# Tuning a helical minibinder against a dioxygenase ferredoxin

The target is the ferredoxin subunit of 3-phenylpropionate dioxygenase, from Actinomycetota: MTAMAESEHLVRVCPVGDLAPGNVKRVDVDPPIAVYNIDGSFYATADWCTHDRSSLADEGFIENGQVECGWHFAKFCVRTGAVTAPPAVQPLATYSVQVIDDVVYVDVTG

The starting design is a 94-residue minibinder: SVEELRRLLDELARQLREHIKTVEELARRYPDDEEVQRALRREERMLYYLMEYAAQLDAGLISEEMVRKIIERQSILLEKSIREMKEVEERHAQ

The predicted pose of the binder on its target:
């Protein structure tokens, strides 16, 4: 792997095998990021629900490519960050994810 | 019924209070463990919301279907937190 493949803004999340399909992992950066495995593909959004700032990684439920906040049932498309159900009105920020040598990385700049 | 759902919310809150005591002990024993600190804040917020939903149920301000969903979802999260805190204890014991 070359130095060009690891940008200065990539943060190591975990080995691919440590994040099974249907699961989500919180990345402890500021602001925190949630990284999801949806049917073998990895995506990342802001971890805080835009409605109540609860953690989507710790308290959310994933179904059909969406994450649902556990308290007020706002839903977001994991792939795009778009709100798919109220009461949230603002989308989640999304971040690029790379898999390099079977390790998941997130680009904290987007 | 409202009475049945209220009993289930009260039982979940009771279990959560017992778990919070466990997490508080872990937080005292391992004050630098950020996973424990996050769990404590999360579990205290969970208790707050369960009591809010109980009040809304009593007042007829929330549907029984919504309350059943809350109970089901939060029971799953409580069980997850219990497992995670056991893993924290095991990690520190090694």
């Amino acid at each position: 792997m070359t130095a060009m493949a690891e940008s200065e803004h990539l943060v190591r999340v975990c080995p691919v095998g440590d994040l099974a399909p249907g699961n989500v992992k919180r990345v402890d950066v500021d602001p925190p990021i949630a990284v999801y495995n949806i049917d073998g593909s990895f995506y990342a959004t802001a971890d805080w629900c835009t409605h109540d700032r609860s953690s989507l990684a710790d308290e959310g439920f994933i179904e059909n490519g969406q994450v649902e906040c556990g308290w007020h049932f706002a839903k977001f498309c994991v792939r795009t960050g778009a709100v798919t159900a109220p009461p949230a009105v603002q989308p989640l920020a999304t971040y690029s994810v790379q898999v390099i040598d079977d390790v998941v990385y997130v680009d904290v700049t987007g | 019924s409202v009475e049945e759902l209220r009993r289930l919310l009260d039982e979940l809150a009771r279990q959560l209070r017992e778990h919070i005591k466990t997490v508080e002990e872990l937080a005292r024993r391992y004050p630098d463990d950020e996973e424990v600190q996050r769990a404590l804040r999360r579990e205290e917020r969970m208790l707050y919301y369960l009591m809010e939903y109980a009040a809304q149920l009593d007042a007829g301000l929330i549907s029984e279907e919504m309350v059943r969903k809350i109970i089901e979802r939060q029971s799953i999260l409580l069980e997850k937190s219990i497992r995670e805190m056991k893993e924290v204890e095991e990690r520190h014991a090694q």

The target site mixes aromatic and acidic side chains. Its strands supply Phe61, Glu63, Glu68, Phe73 and Lys75, and its loops supply Asp52, Ala57, Asp58, Glu59, Gly70, Trp71 and His72. At the start, binder helix 2 lies against Asp58, Glu59 and Trp71, while helix 3 covers Phe61, Glu68 and Phe73. All structures and outcomes here come from computation, not experiment.

## Tyr49Gln and Lys80Glu

The Tyr49Gln, Lys80Glu mutant scores below the starting design. Binder Tyr49 rests on target Trp71 and His72, and Lys80 grazes target Ala57 and Asp58. The mutant cannot be placed reliably; losing the ring or bringing an acid toward Asp58 could each be responsible.

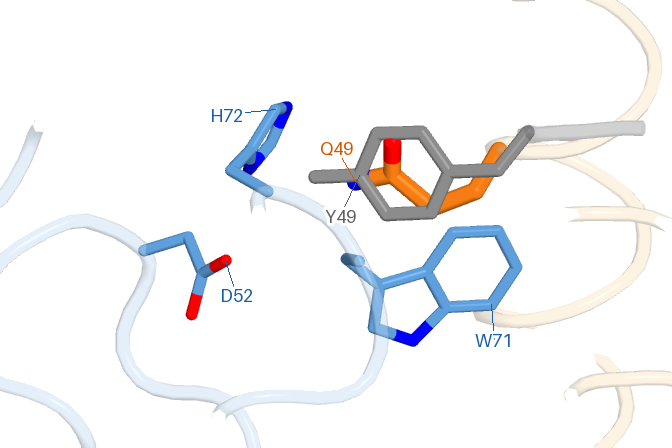
Tyr49Gln beside target Asp52, Trp71 and His72, with the old side chain gray, the new one orange and target residues blue. The close-ups each come from a single predicted structure, whose polar contacts are dashed; some don't hold up in repeat predictions, and the text doesn't count them.

## Met46Arg

Met46Arg is favored by the calculation and becomes the best design so far. Both side chains lie against target Trp71 from helix 2, so the contacts leave the gain unexplained, though a positive charge may suit this acidic neighborhood.

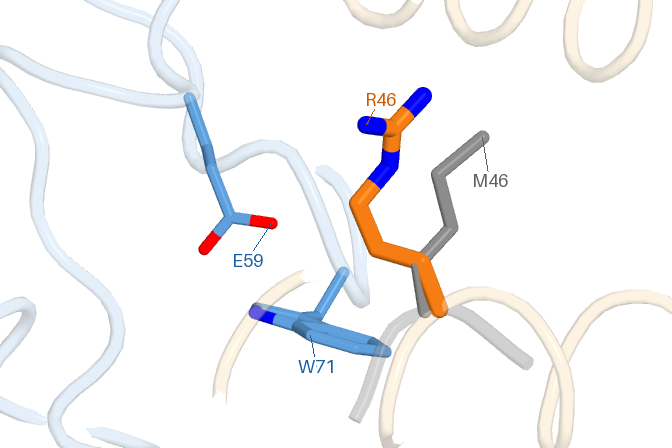
Met46Arg with target Glu59 and Trp71.

## Arg46Val and Arg73Tyr

Combining Arg46Val with Arg73Tyr gives a mutant expected to be a much weaker binder. Binder Arg46 touches target Trp71, while Arg73, on helix 3, leans on target Phe61 and pairs with Glu68. No dependable pose emerges, and removing two positive charges from an acidic interface is a plausible cause.

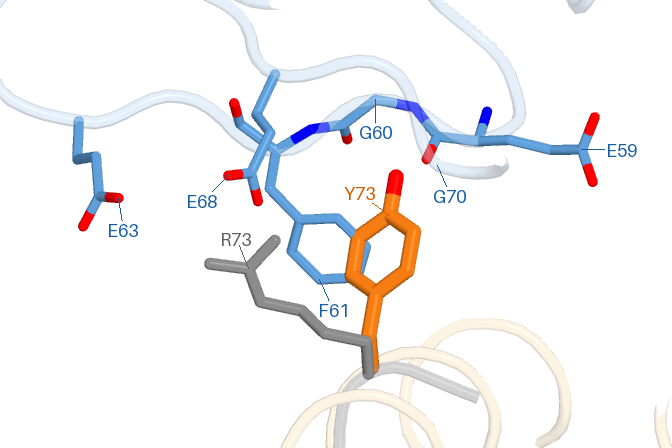
Arg73Tyr laid onto the earlier pose, near target Phe61, Glu63 and Glu68.

## Lys69Arg

Lys69Arg scores about level with the best design so far and is not kept. Either side chain reaches from helix 3 to pair with target Glu68 and touch Phe73. Arginine also approaches the positive target Lys75, which may cancel any benefit.

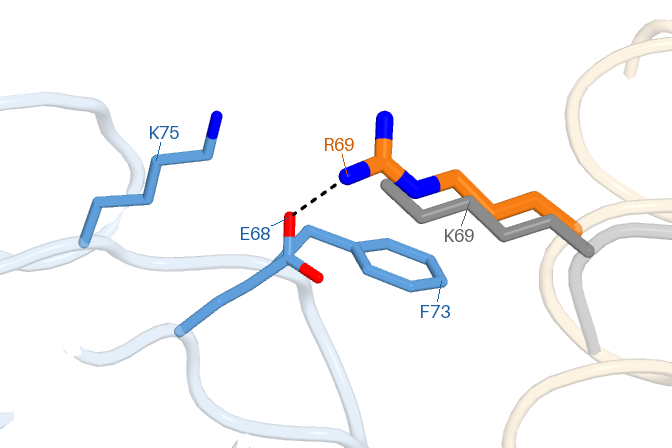
Lys69Arg among target Glu68, Phe73 and Lys75.

## Arg46Thr and Arg73Glu

The calculation strongly disfavors Arg46Thr with Arg73Glu. The binding mode is uncertain, but a glutamate at binder position 73 would probably repel target Glu68, the arginine's salt-bridge partner. The short threonine may also lose touch with target Trp71.

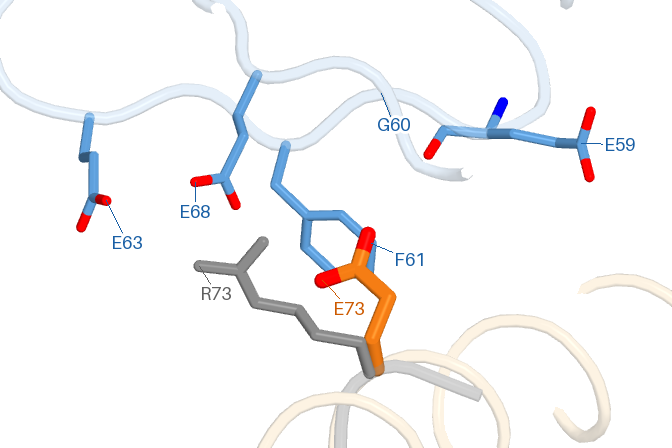
Arg73Glu near target Phe61, Glu63 and Glu68.

## Leu77Phe

With Leu77Phe, the design is expected to be a weaker binder. The leucine on helix 3 sits against target Glu59 and Phe61, whereas phenylalanine meets Asp58 and Glu59. The larger ring appears to trade a good hydrophobic partner for an acidic one.

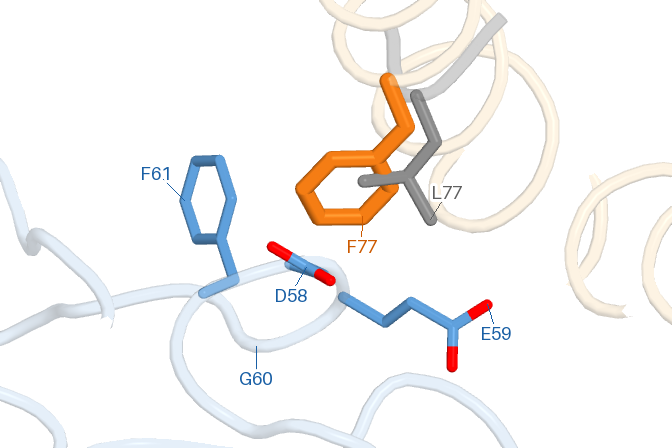
Leu77Phe beside target Asp58, Glu59 and Phe61.

## Gln74Arg

Gln74Arg scores above the best design so far and is carried forward with Arg46. The glutamine on helix 3 only brushes target Gly70; arginine hydrogen-bonds to that backbone and forms a salt bridge with Glu59. Binder Arg46 also gains a hydrogen bond to the target Asp58 backbone. These gains seem to outweigh the losses: binder Arg38 and Arg42 no longer pair with Asp58, and Arg38 leaves target Arg26.

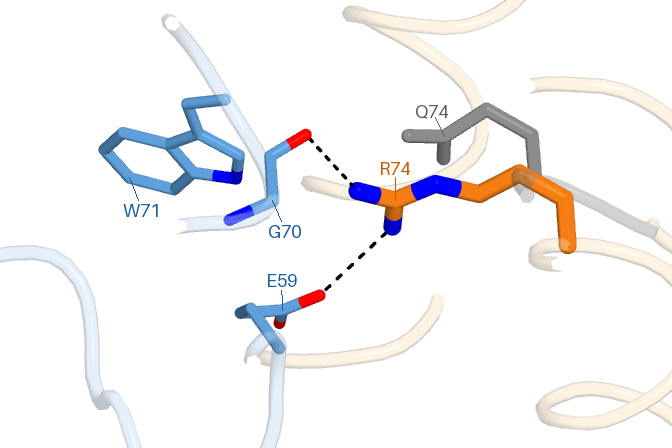
Gln74Arg with target Glu59, Gly70 and Trp71.

## Arg45Met and Ile76Phe

Together, Arg45Met and Ile76Phe are disfavored. On helix 2, methionine settles against target Trp71, which the arginine only skims, but on helix 3 phenylalanine loses the isoleucine's light contact with target Phe61. Binder Lys69 also comes close to target Lys75. That repulsion, the lost contact or the lost charge could each contribute.

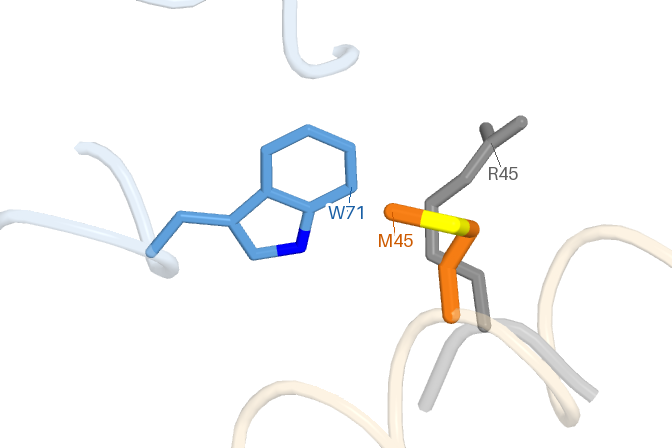
Arg45Met beside target Trp71.

## Arg46Lys

Arg46Lys scores far below the best design so far. Lysine keeps the salt bridge to target Glu59 and touches Trp71, but lacks the arginine's hydrogen bond to the Asp58 backbone. Binder Arg42 moves from Asp58 to Glu59, binder Glu43 comes near that same acid, and binder Arg74 and Arg38 lose their bridges to target Glu59 and Asp28, respectively. The cost may lie in this wider rearrangement.

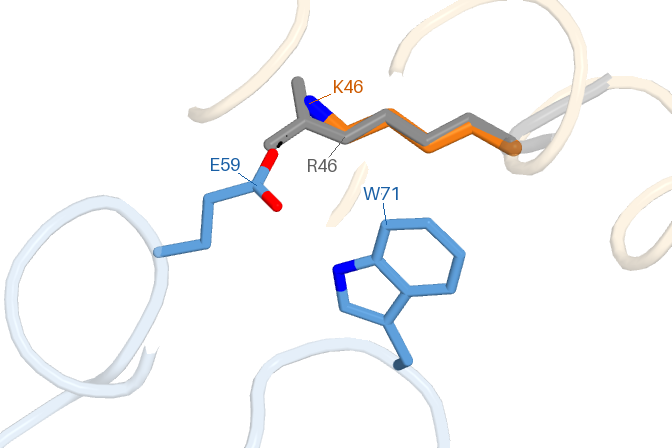
Arg46Lys with target Glu59 and Trp71, the old binder laid onto the new pose.

## Met66Ile and Arg73Trp

A much weaker binder is expected from Met66Ile plus Arg73Trp. On helix 3, Met66 covers target Phe73, while Arg73 lies on target Phe61 and now bridges both Glu63 and Glu68. The mutant has no trustworthy pose. Tryptophan cannot replace those salt bridges, although the isoleucine may share the blame.

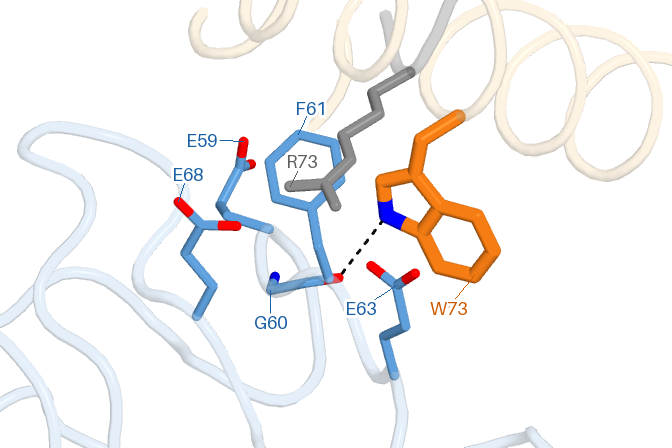
Arg73Trp near target Phe61, Glu63 and Glu68.

## Met66Lys

Met66Lys is heavily disfavored. Lysine still touches target Phe73 and even adds a salt bridge to Glu68, but on helix 2, Arg38 loses target Asp28, and Arg42 and Arg46 lose contacts with target Asp58. An added ion pair apparently does not pay for those losses, or for putting a charge beside an aromatic patch.

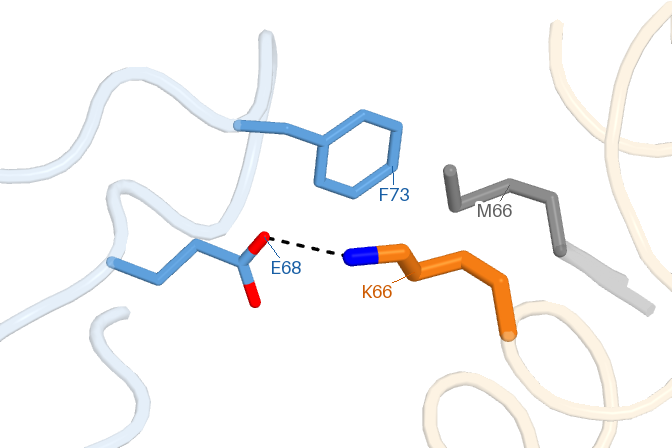
Met66Lys with target Glu68 and Phe73.

## Arg38Tyr and Arg46Ile

The mutant carrying Arg38Tyr and Arg46Ile scores below the best design so far. Tyr38, on helix 2, gives up the bridge to target Asp28, hydrogen-bonds to Glu59 and the Ser55 backbone, and touches Trp71. Ile46 exchanges polar links to target Asp58 and Glu59 for contact with Trp71. The binder shifts, and its Tyr53 and Lys69 lose their bonds to the target Trp71 backbone and Glu68, which may outweigh the local gains.

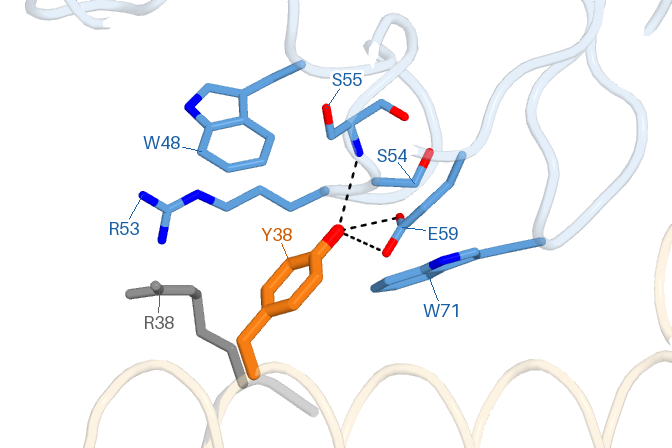
Arg38Tyr near target Ser55, Glu59 and Trp71, the old binder laid onto the new pose.

## Arg46Lys and Tyr49Ile

Arg46Lys with Tyr49Ile scores far above the best design so far, and both changes are kept alongside Arg74. Lys46 again pairs with target Glu59 and touches Trp71. Ile49 lies against both target Trp71 and His72, where the tyrosine by now reaches only Trp71. Binder Tyr53 loses its hydrogen bond to the Trp71 backbone, and Arg38 its bridge to target Asp28.

Since Arg46Lys alone is strongly disfavored, Tyr49Ile makes the difference in this background, perhaps because a compact hydrophobic side chain fits the loop more snugly. Whether it needs the lysine is untested.

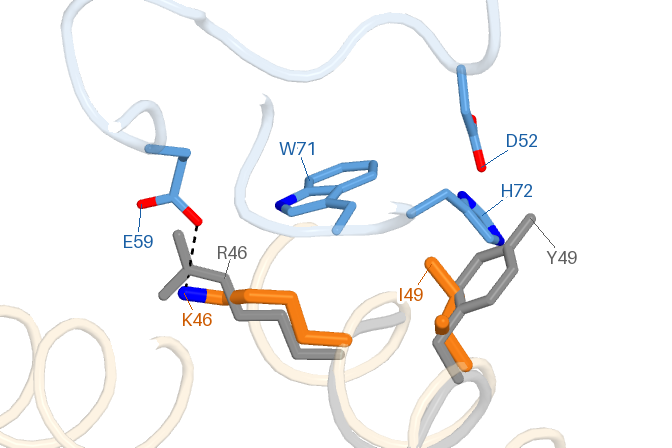
Arg46Lys and Tyr49Ile with target Asp52, Glu59, Trp71 and His72, the old binder laid onto the new pose.

## Tyr53Arg

Tyr53Arg is expected to make a far weaker binder. The tyrosine on helix 2 now rests on target Phe73; arginine instead hydrogen-bonds to the Trp71 backbone. The pose moves, separating binder Arg42 from target Glu59 and bringing binder Arg45 to target Asp58 and the like-charged Arg26. The aromatic contact seems more valuable than the hydrogen bond.

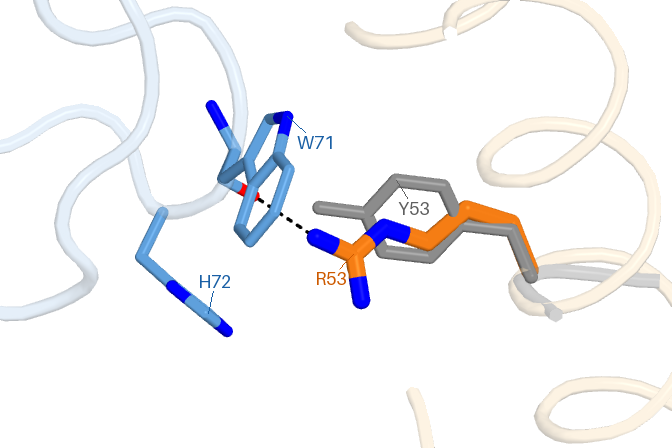
Tyr53Arg near target Trp71 and His72, the old binder laid onto the new pose.

## Lys21Glu

The calculation is essentially indifferent to Lys21Glu, so the lysine stays. This position is on helix 1, and neither side chain makes lasting contact with the target.

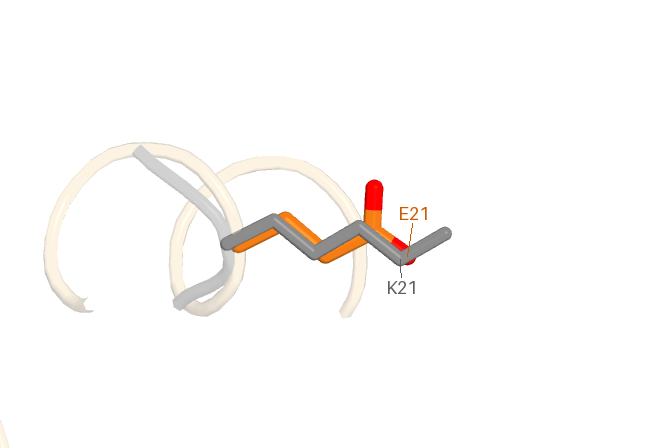
Lys21Glu, with no target residue near enough to draw.

## Ile49His

Ile49His scores far below the best design so far. Histidine touches the same target residues, Trp71 and His72, but binder Tyr53 leaves target Phe73 and returns to the Trp71 backbone. A polar ring may fit less well than isoleucine and unsettle its neighbor one helical turn away.

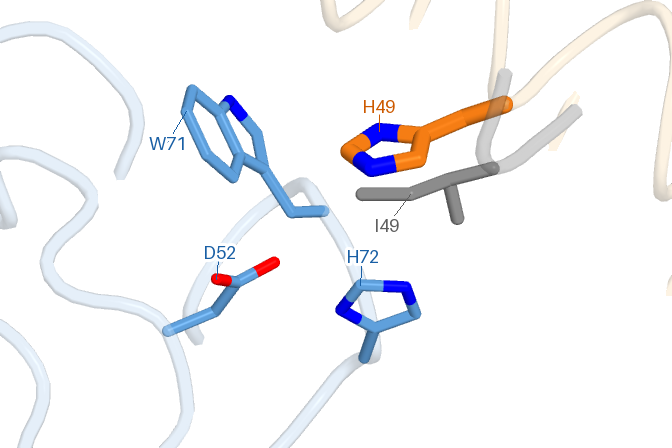
Ile49His beside target Asp52, Trp71 and His72.

## Lys46Gln and Arg74Gln

The pairing of Lys46Gln and Arg74Gln is strongly disfavored. Gln46 stays on target Trp71 but cannot form a salt bridge with Glu59. Gln74 hydrogen-bonds to the target backbone at Gly70 only, where arginine also reaches Trp71. Binder Arg45 and Ile49 lose target Asp52 and His72, respectively, and renewed bridges from binder Arg38 and Arg42 to target Asp58 apparently do not compensate. The effects of the two changes cannot be separated here.

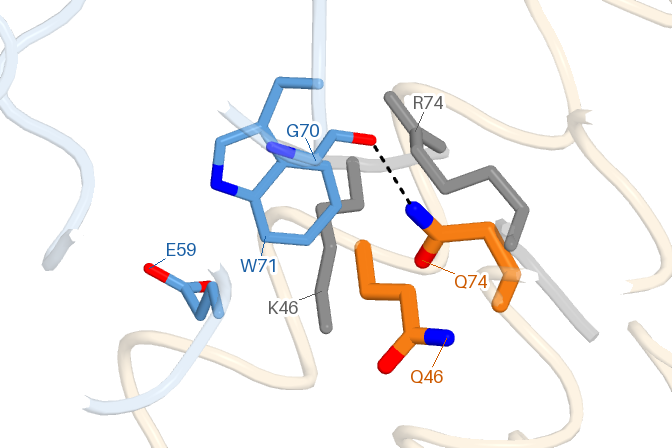
Lys46Gln and Arg74Gln with target Glu59, Gly70 and Trp71.

## What this target wants from a binder

The best design overall carries Met46Lys, Tyr49Ile and Gln74Arg, and scores far above the start, with a confidently predicted interface: SVEELRRLLDELARQLREHIKTVEELARRYPDDEEVQRALRREERKLYILMEYAAQLDAGLISEEMVRKIIERRSILLEKSIREMKEVEERHAQ

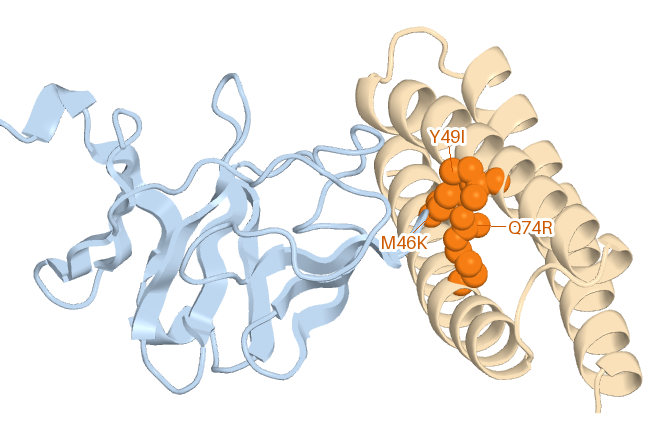
The final complex, with the target pale blue, the binder pale orange and the side chains changed from the start as orange spheres.

The predictions favor hydrophobic cover for the target's aromatic residues, bordered by long, positive side chains for its acids. The cover comes from binder Ile49 on target Trp71 and His72, binder Tyr53, Met66 and Ile70 on target Phe73, and binder Ile76 and Leu77 on target Phe61.

Among the binder's charges, Arg42 and Lys46 pair with target Glu59, Arg45 with target Asp52, Lys69 with target Glu68, and Arg73 with target Glu63 and Glu68. Binder Arg74 holds the target backbone at Gly70 and Trp71. Position 69 accepts lysine or arginine, whereas position 46 depends on context: arginine is preferred beside Tyr49, and lysine does well beside Ile49.

The calculations advise against arginine at 53, lysine at 66, histidine at 49 and phenylalanine at 77. Binder Arg73 also looks worth keeping, since every mutant lacking it scores far lower, although each carries a second change. A new salt bridge or hydrogen bond is no guarantee of a predicted gain when contacts elsewhere are lost with it.